Biochemist: This site on ATG12 from Triparma laevis mixes greasy side chains with acidic ones and exposed loop backbone. How can a helical minibinder cover the first while satisfying the polar groups?

The target is: MSEAASSSTPPAPPPNPPDPKVKIYLMPVGSAPILKRSKFKVSASSPWSQLVMFVRKQLALAPDASLHLYLGSAFSPNMDEQVGGLSECFRVGEELQVQYSIQEAWG

The starting binder is: QKVRREENLRALRRIVSQFLHQIQRLIRKIAREGKKSKKNKRNIRRKARRAIRRFDRQARKHGIDPRIVEKAKKIMERYIKRLLRALESQ

Co-folded model of the target and the binder:
Amino acid sequence: MSEAASSSTPPAPPPNPPDPKVKIYLMPVGSAPILKRSKFKVSASSPWSQLVMFVRKQLALAPDASLHLYLGSAFSPNMDEQVGGLSECFRVGEELQVQYSIQEAWG
Amino acid sequence: QKVRREENLRALRRIVSQFLHQIQRLIRKIAREGKKSKKNKRNIRRKARRAIRRFDRQARKHGIDPRIVEKAKKIMERYIKRLLRALESQ
């Protein structure tokens, strides 16, 4: 009795996409606070923005406080870049090393 | 083997970082001057394309997996596109 067209079948049991995790090593720069835990795992499909929000939460930053995450010397990926792709390209050993700063990285 | 792969990835990161740093400095310099003409934007795009081609050549010379090179190129292209859009909206 269902008349829903293309998506009339409910999805199969929860999708079985691989959920590979990316190891993150967070490194403070300048006067940024030191986190008690600097190593985390996140889903490879997570966007960079989710990592930014995660770090803001871990630092208990006020909504208007600045926070900058970057790789290498000054590369701040776009917010929609997937962490898995960034890891494949820029990881060091088994970890994606991410610097965080409460000041602008480039000046 | 693993050591060589790690050295190649480290080289890739250095090449990408140097490239992006140069592009960021160029865009900031132009924005500071207050000139936001089509000619300046075209020059930045041209320099960015040249830099990406140089990156591609260097990465492949180091034997880096072509799929990783392509992913990095696309990430860099999206990054440059964002920077140019930010310059336009100022």

Structural biologist: It approaches with its first and third helices. All structures and rankings here come from computation, with no measured affinities behind them. Each variant is compared with the reference, the best design so far.

Biochemist: Take R78H/R82Q in helix 3. Both arginines hydrogen-bond to target N78, R78 through its backbone. R78 also pairs with target E81, and R82 bonds to target S76's backbone.

Structural biologist: That ranks far lower, with no reliable docking. Disrupting this polar network may be responsible, though the two mutations can't be separated.

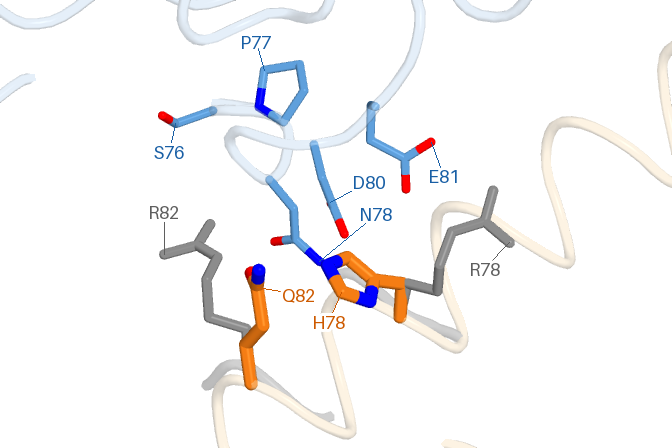
R78H/R82Q overlaid on the earlier pose near target S76, N78 and E81, with old side chains gray, new ones orange and target residues blue. Only one of the repeated predictions is pictured each time, with dashes for its possible hydrogen bonds; only those that persist from model to model count as bonds in the text.

Biochemist: What about R28A/K71L/R82S? Besides changing R82, it replaces R28, which rests on target W106, and K71, which lies against target C89 and salt-bridges to target E88.

Structural biologist: It ranks much lower, and its placement is uncertain. Leucine can't form that salt bridge, one possible cost among several.

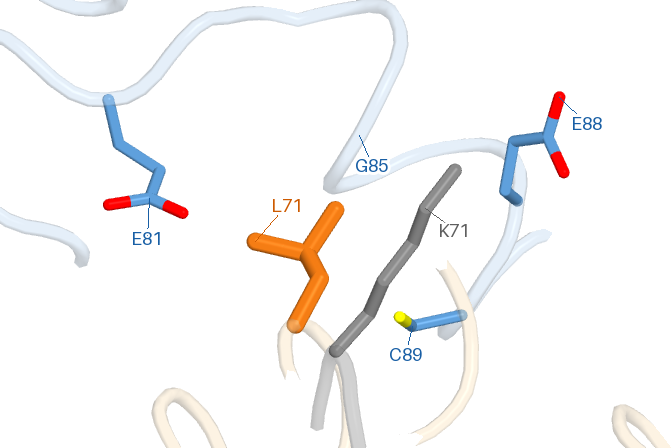
K71L beside target E88 and C89.

Biochemist: R78E/R82E reverses both charges facing target N78 and E81.

Structural biologist: It ranks lower. Binder E78 keeps the backbone bond but loses the salt bridge, binder E82 only grazes target N78, and R28 leaves target W106. Charge alone can't be the explanation, since R78H/R82Q falls further.

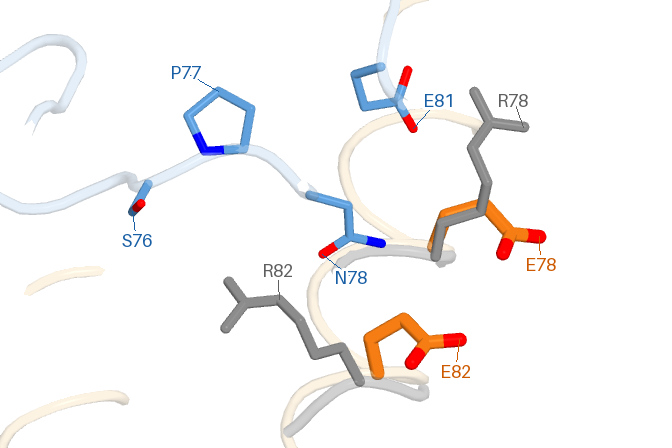
R78E/R82E near target N78 and E81.

Biochemist: In helix 1, L12 brushes target C89 and V16 sits against target F90. How does L12I/V16K do?

Structural biologist: Far lower, without a dependable pose. Pressing a charged lysine into a hydrophobic contact is a plausible penalty.

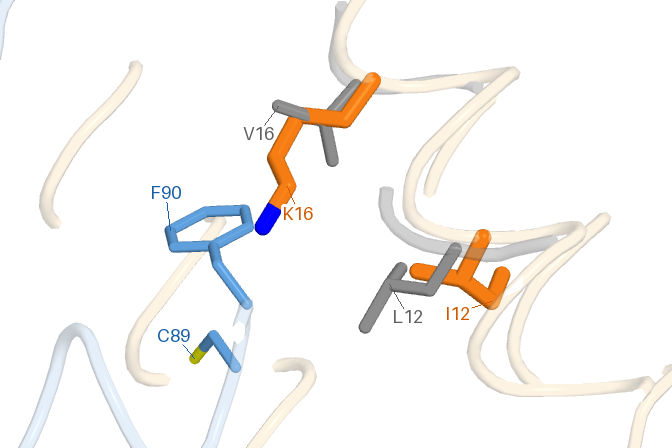
L12I/V16K overlaid on the earlier pose near target C89 and F90.

Biochemist: And L9F/K71H/R82A? L9 skims target E88, C89 and R91, while K71 and R82 make their polar links.

Structural biologist: The ranking is much lower, and no clear complex emerges. Histidine, shorter and mostly neutral, probably replaces lysine poorly, but it isn't tested alone.

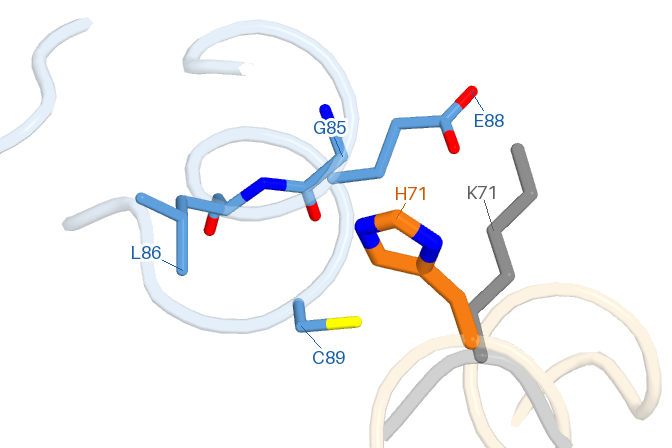
K71H overlaid on the earlier pose near target E88 and C89.

Biochemist: R13V/K71N changes the arginine lying on target V92 and the lysine paired with target E88.

Structural biologist: This ranks far lower. V13 settles against target F90, while N71 hardly reaches target G85, E88 and C89. The missing salt bridge is my main suspect.

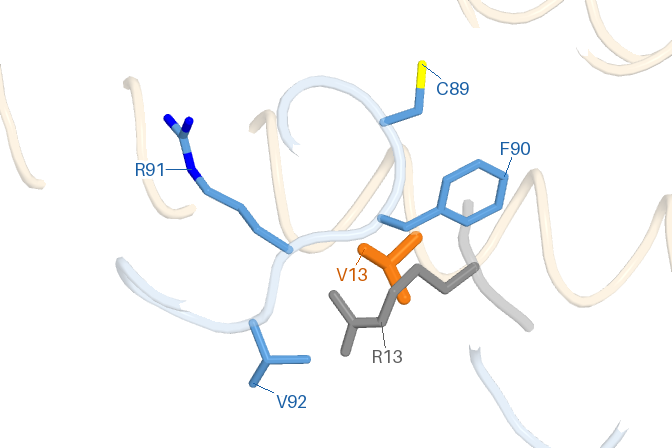
R13V near target F90 and V92.

Biochemist: Consider R28V/I68L/I75S. R28 meets target W106, I68 meets target C89, and I75 nestles among target F75, E81, L86 and F90.

Structural biologist: It comes out far lower, with no trustworthy pose. A small polar serine would likely leave that largely hydrophobic patch poorly covered.

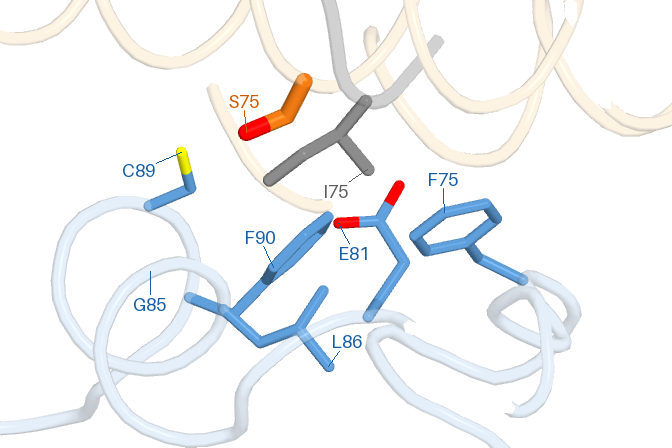
I75S among target F75, L86 and F90.

Biochemist: E6L/S17L/I75A changes that same isoleucine, plus E6, hydrogen-bonded to target G93's backbone, and S17, bonded to target S73.

Structural biologist: Much lower, and the docking is unresolved. Alanine fills less space and leucine side chains can't hydrogen-bond, so either loss could matter.

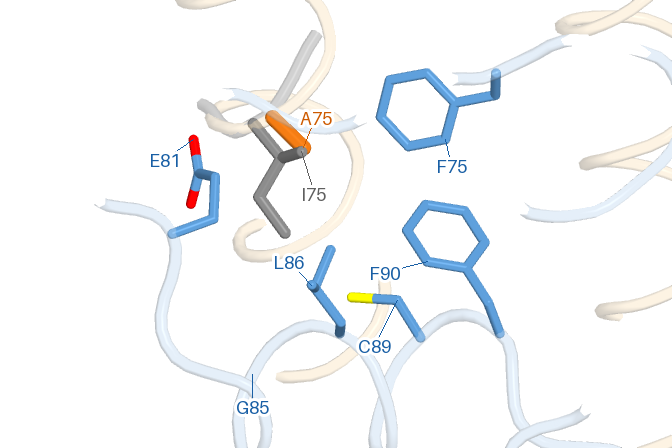
I75A overlaid on the earlier pose near target F75, L86 and F90.

Biochemist: What of R13K/L20E/A72N? The original residues touch target V92, F75 and C89, respectively.

Structural biologist: It ranks far lower and lacks a credible pose. I suspect the cost of stripping water from glutamate and asparagine where nonpolar side chains sit in the reference.

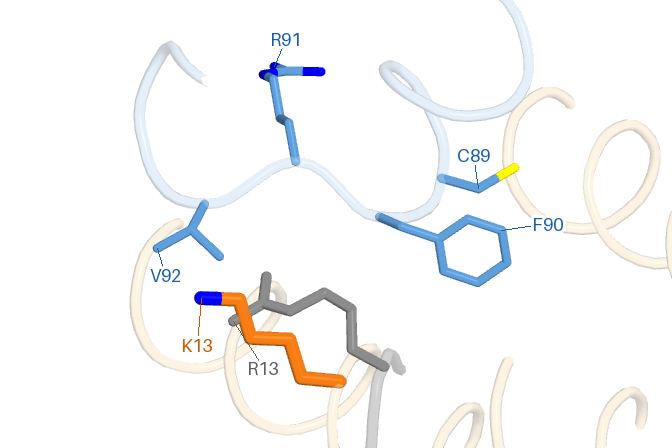
R13K overlaid on the earlier pose near target F90 and V92.

Biochemist: S17M/I68M/R82L alters the contacts with target S73, with target C89, and with target S76 and N78.

Structural biologist: That places far lower, with no settled arrangement. Two hydrogen-bonding side chains go and a packing residue changes shape, but I can't apportion the loss.

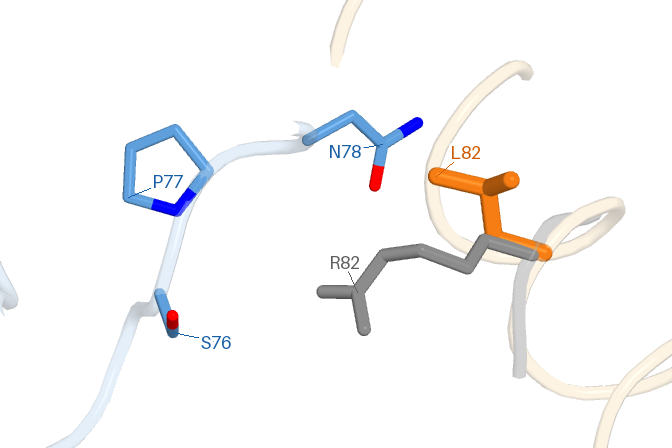
R82L overlaid on the earlier pose near target S76 and N78.

Biochemist: How about R28I/K71R/I75V, at the residues facing target W106, target E88 and the patch around target L86?

Structural biologist: It ranks much lower. Yet R71 keeps the salt bridge and V75 keeps the same neighbours. I28 scarcely reaches target W106, which binder I27 now contacts. These contacts explain little of so large a drop, though exact fit may matter.

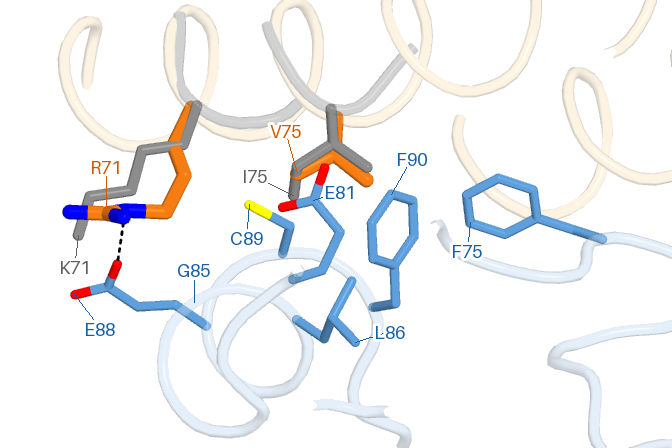
K71R and I75V near target F75, L86, E88 and F90.

Biochemist: In R13V/H21Y/Y79M, R13 starts on target V92, H21 has no consistent partner, and Y79 lies over target F75 and S76.

Structural biologist: It ranks about level, so the reference stays. V13 meets target F90, Y21 brushes target A74, and both M79 and V16 contact target F75. Since R13V is tolerated here, K71N looks the likelier culprit in their earlier pairing.

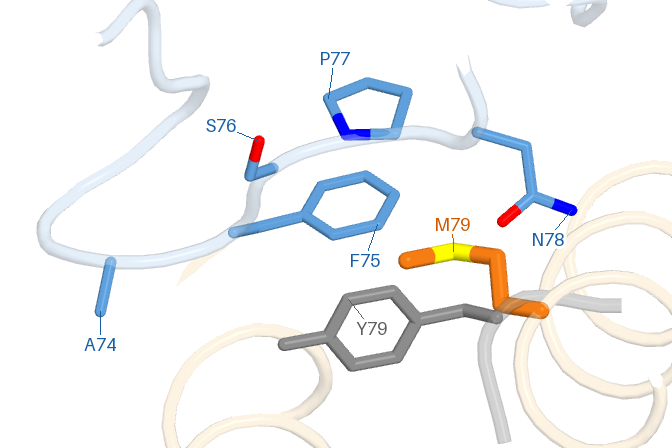
Y79M beside target F75 and S76.

Biochemist: L9Q/L12Y replaces two helix 1 leucines that only graze the region around target C89.

Structural biologist: This ranks higher and becomes the reference. Q9 makes no lasting contact, while Y12 lies against target C89 and hydrogen-bonds to its backbone. Tyrosine's reach and hydroxyl probably help, although Q9 could contribute.

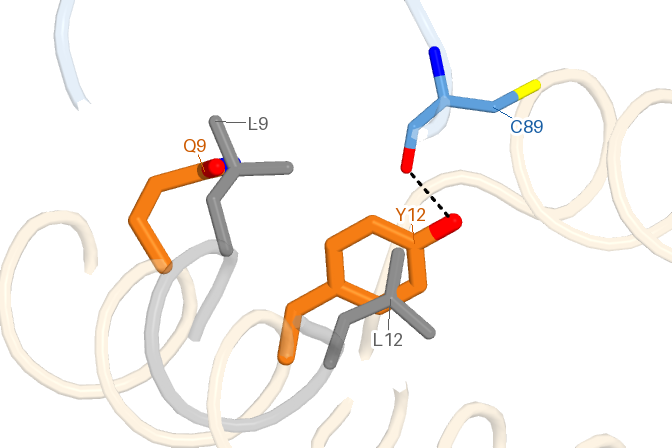
L9Q/L12Y near target C89, with the old binder overlaid on the new pose.

Biochemist: On that background, what does K2R/R82S/A86E do? K2 and A86 have no stable target partners, and R82 now simply rests on target N78.

Structural biologist: The ranking is essentially unchanged, and the mutations aren't kept. S82 only skims target N78, and I68 gains contact with target C89. Arginine at 82 seems dispensable here.

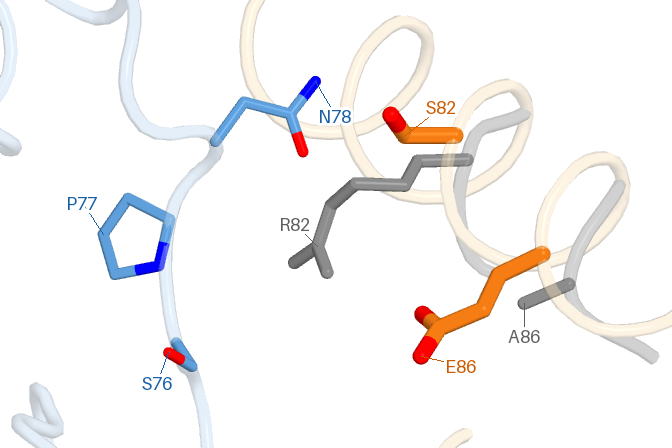
R82S and A86E with target S76, P77 and N78.

Biochemist: And Q24Y/I27K/E70D? Q24 leans on target A74, while I27 and E70 make no regular contact.

Structural biologist: It ranks higher, so all three carry forward. Y24 stays on target A74. K27 hydrogen-bonds to that residue's backbone and lies against target A74 and W106, while binder I23 gains target F75. Lysine plausibly suits this loop, offering an amine for a carbonyl and a hydrocarbon stem for packing, but its effect isn't isolated.

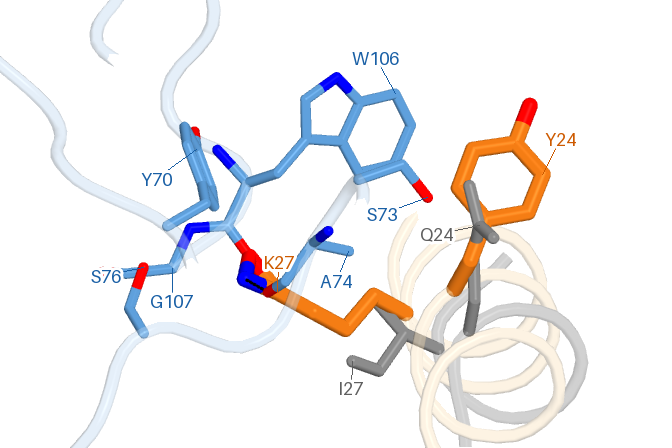
Q24Y and I27K near target A74 and W106.

Biochemist: K71D/Y79F changes the partner of target E88 and the ring over target F75 and S76.

Structural biologist: Far lower than the reference, with no convincing pose. Phenylalanine keeps the ring, whereas aspartate would put negative charge beside target E88, making it the likelier cause.

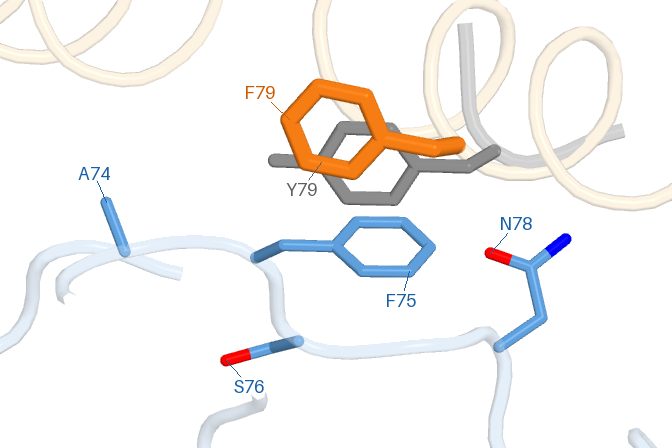
Y79F overlaid on the earlier pose near target F75 and S76.

Biochemist: What about L20V/R82G? L20 contacts target F75, and in this reference R82 hydrogen-bonds to target S76 and N78.

Structural biologist: It ranks about the same, leaving the reference in place. V20 touches target G72 and F75, and G82 has no steady partner. Binder I23 shifts from target F75 to A74, where K27 loses its packing, and binder A72 gains target F90. The interface apparently accommodates a smaller hydrophobe and does without R82's bonds.

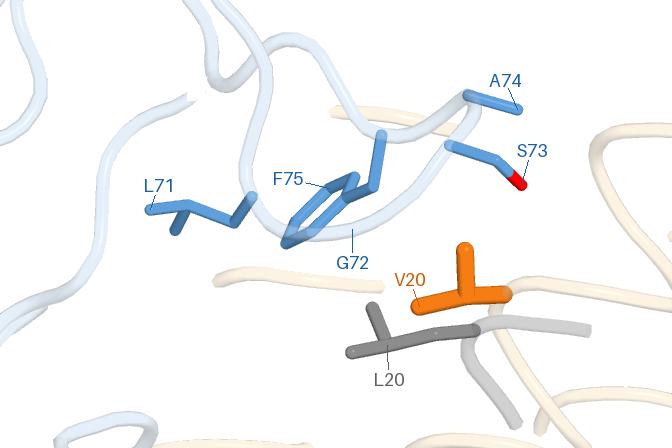
L20V near target G72 and F75.

Biochemist: V16G/K71I/R82G changes that same arginine, along with the valine on target F90 and the lysine paired with target E88.

Structural biologist: It ranks much lower and can't be placed reliably. R82G is tolerated alongside L20V, which points toward the lost salt bridge or toward glycine at 16, which removes packing and can loosen a helix.

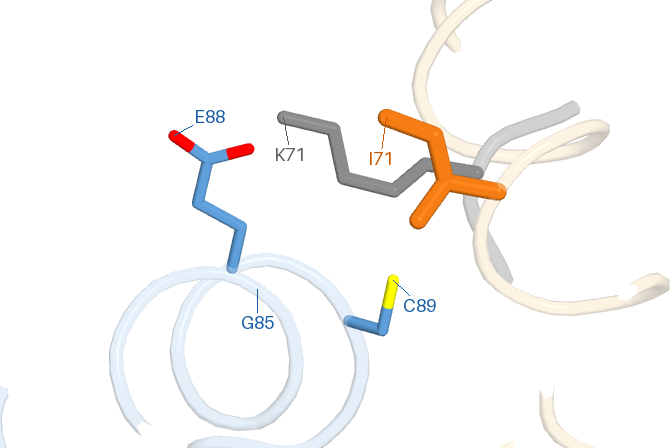
K71I near target G85, E88 and C89.

Biochemist: Which design comes out best overall?

Structural biologist: The one carrying L9Q/L12Y/Q24Y/I27K/E70D, which ranks far higher than the start and has a confidently predicted interface.

Its sequence is: QKVRREENQRAYRRIVSQFLHQIYRLKRKIAREGKKSKKNKRNIRRKARRAIRRFDRQARKHGIDPRIVDKAKKIMERYIKRLLRALESQ

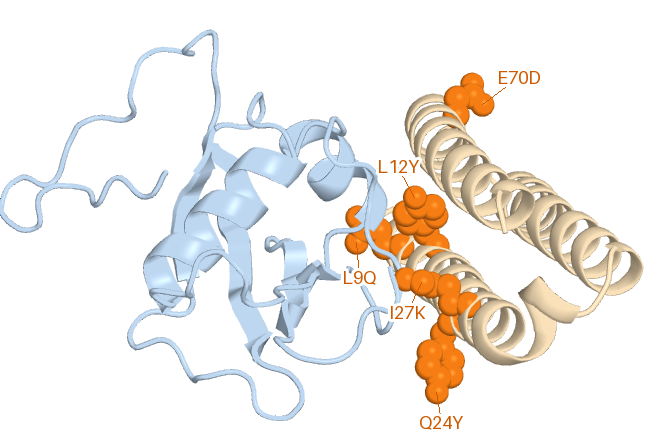
The final complex, with the target pale blue, the binder pale orange and side chains that differ from the start as orange spheres.

Biochemist: So what does this target want from a binder?

Structural biologist: The predictions favor a nonpolar centre, with binder V16, L20, A72 and I75 covering target F75, L86, C89 and F90. Valine at 20 and methionine at 79 appear acceptable. Around that centre, they favor side chains that reach the target's backbone, namely tyrosine at 12 for target C89 and lysine at 27 for target A74, each seen with accompanying mutations.

They also favor keeping binder K71 opposite target E88 and binder R78 opposite target E81, while position 82 is permissive in the improved designs. Every variant changing binder K71 or I75 ranks far lower, even with similar side chains, though always alongside other mutations. On that evidence, avoid replacing those two, breaking the salt bridges, or putting charged and polar groups into the hydrophobic centre.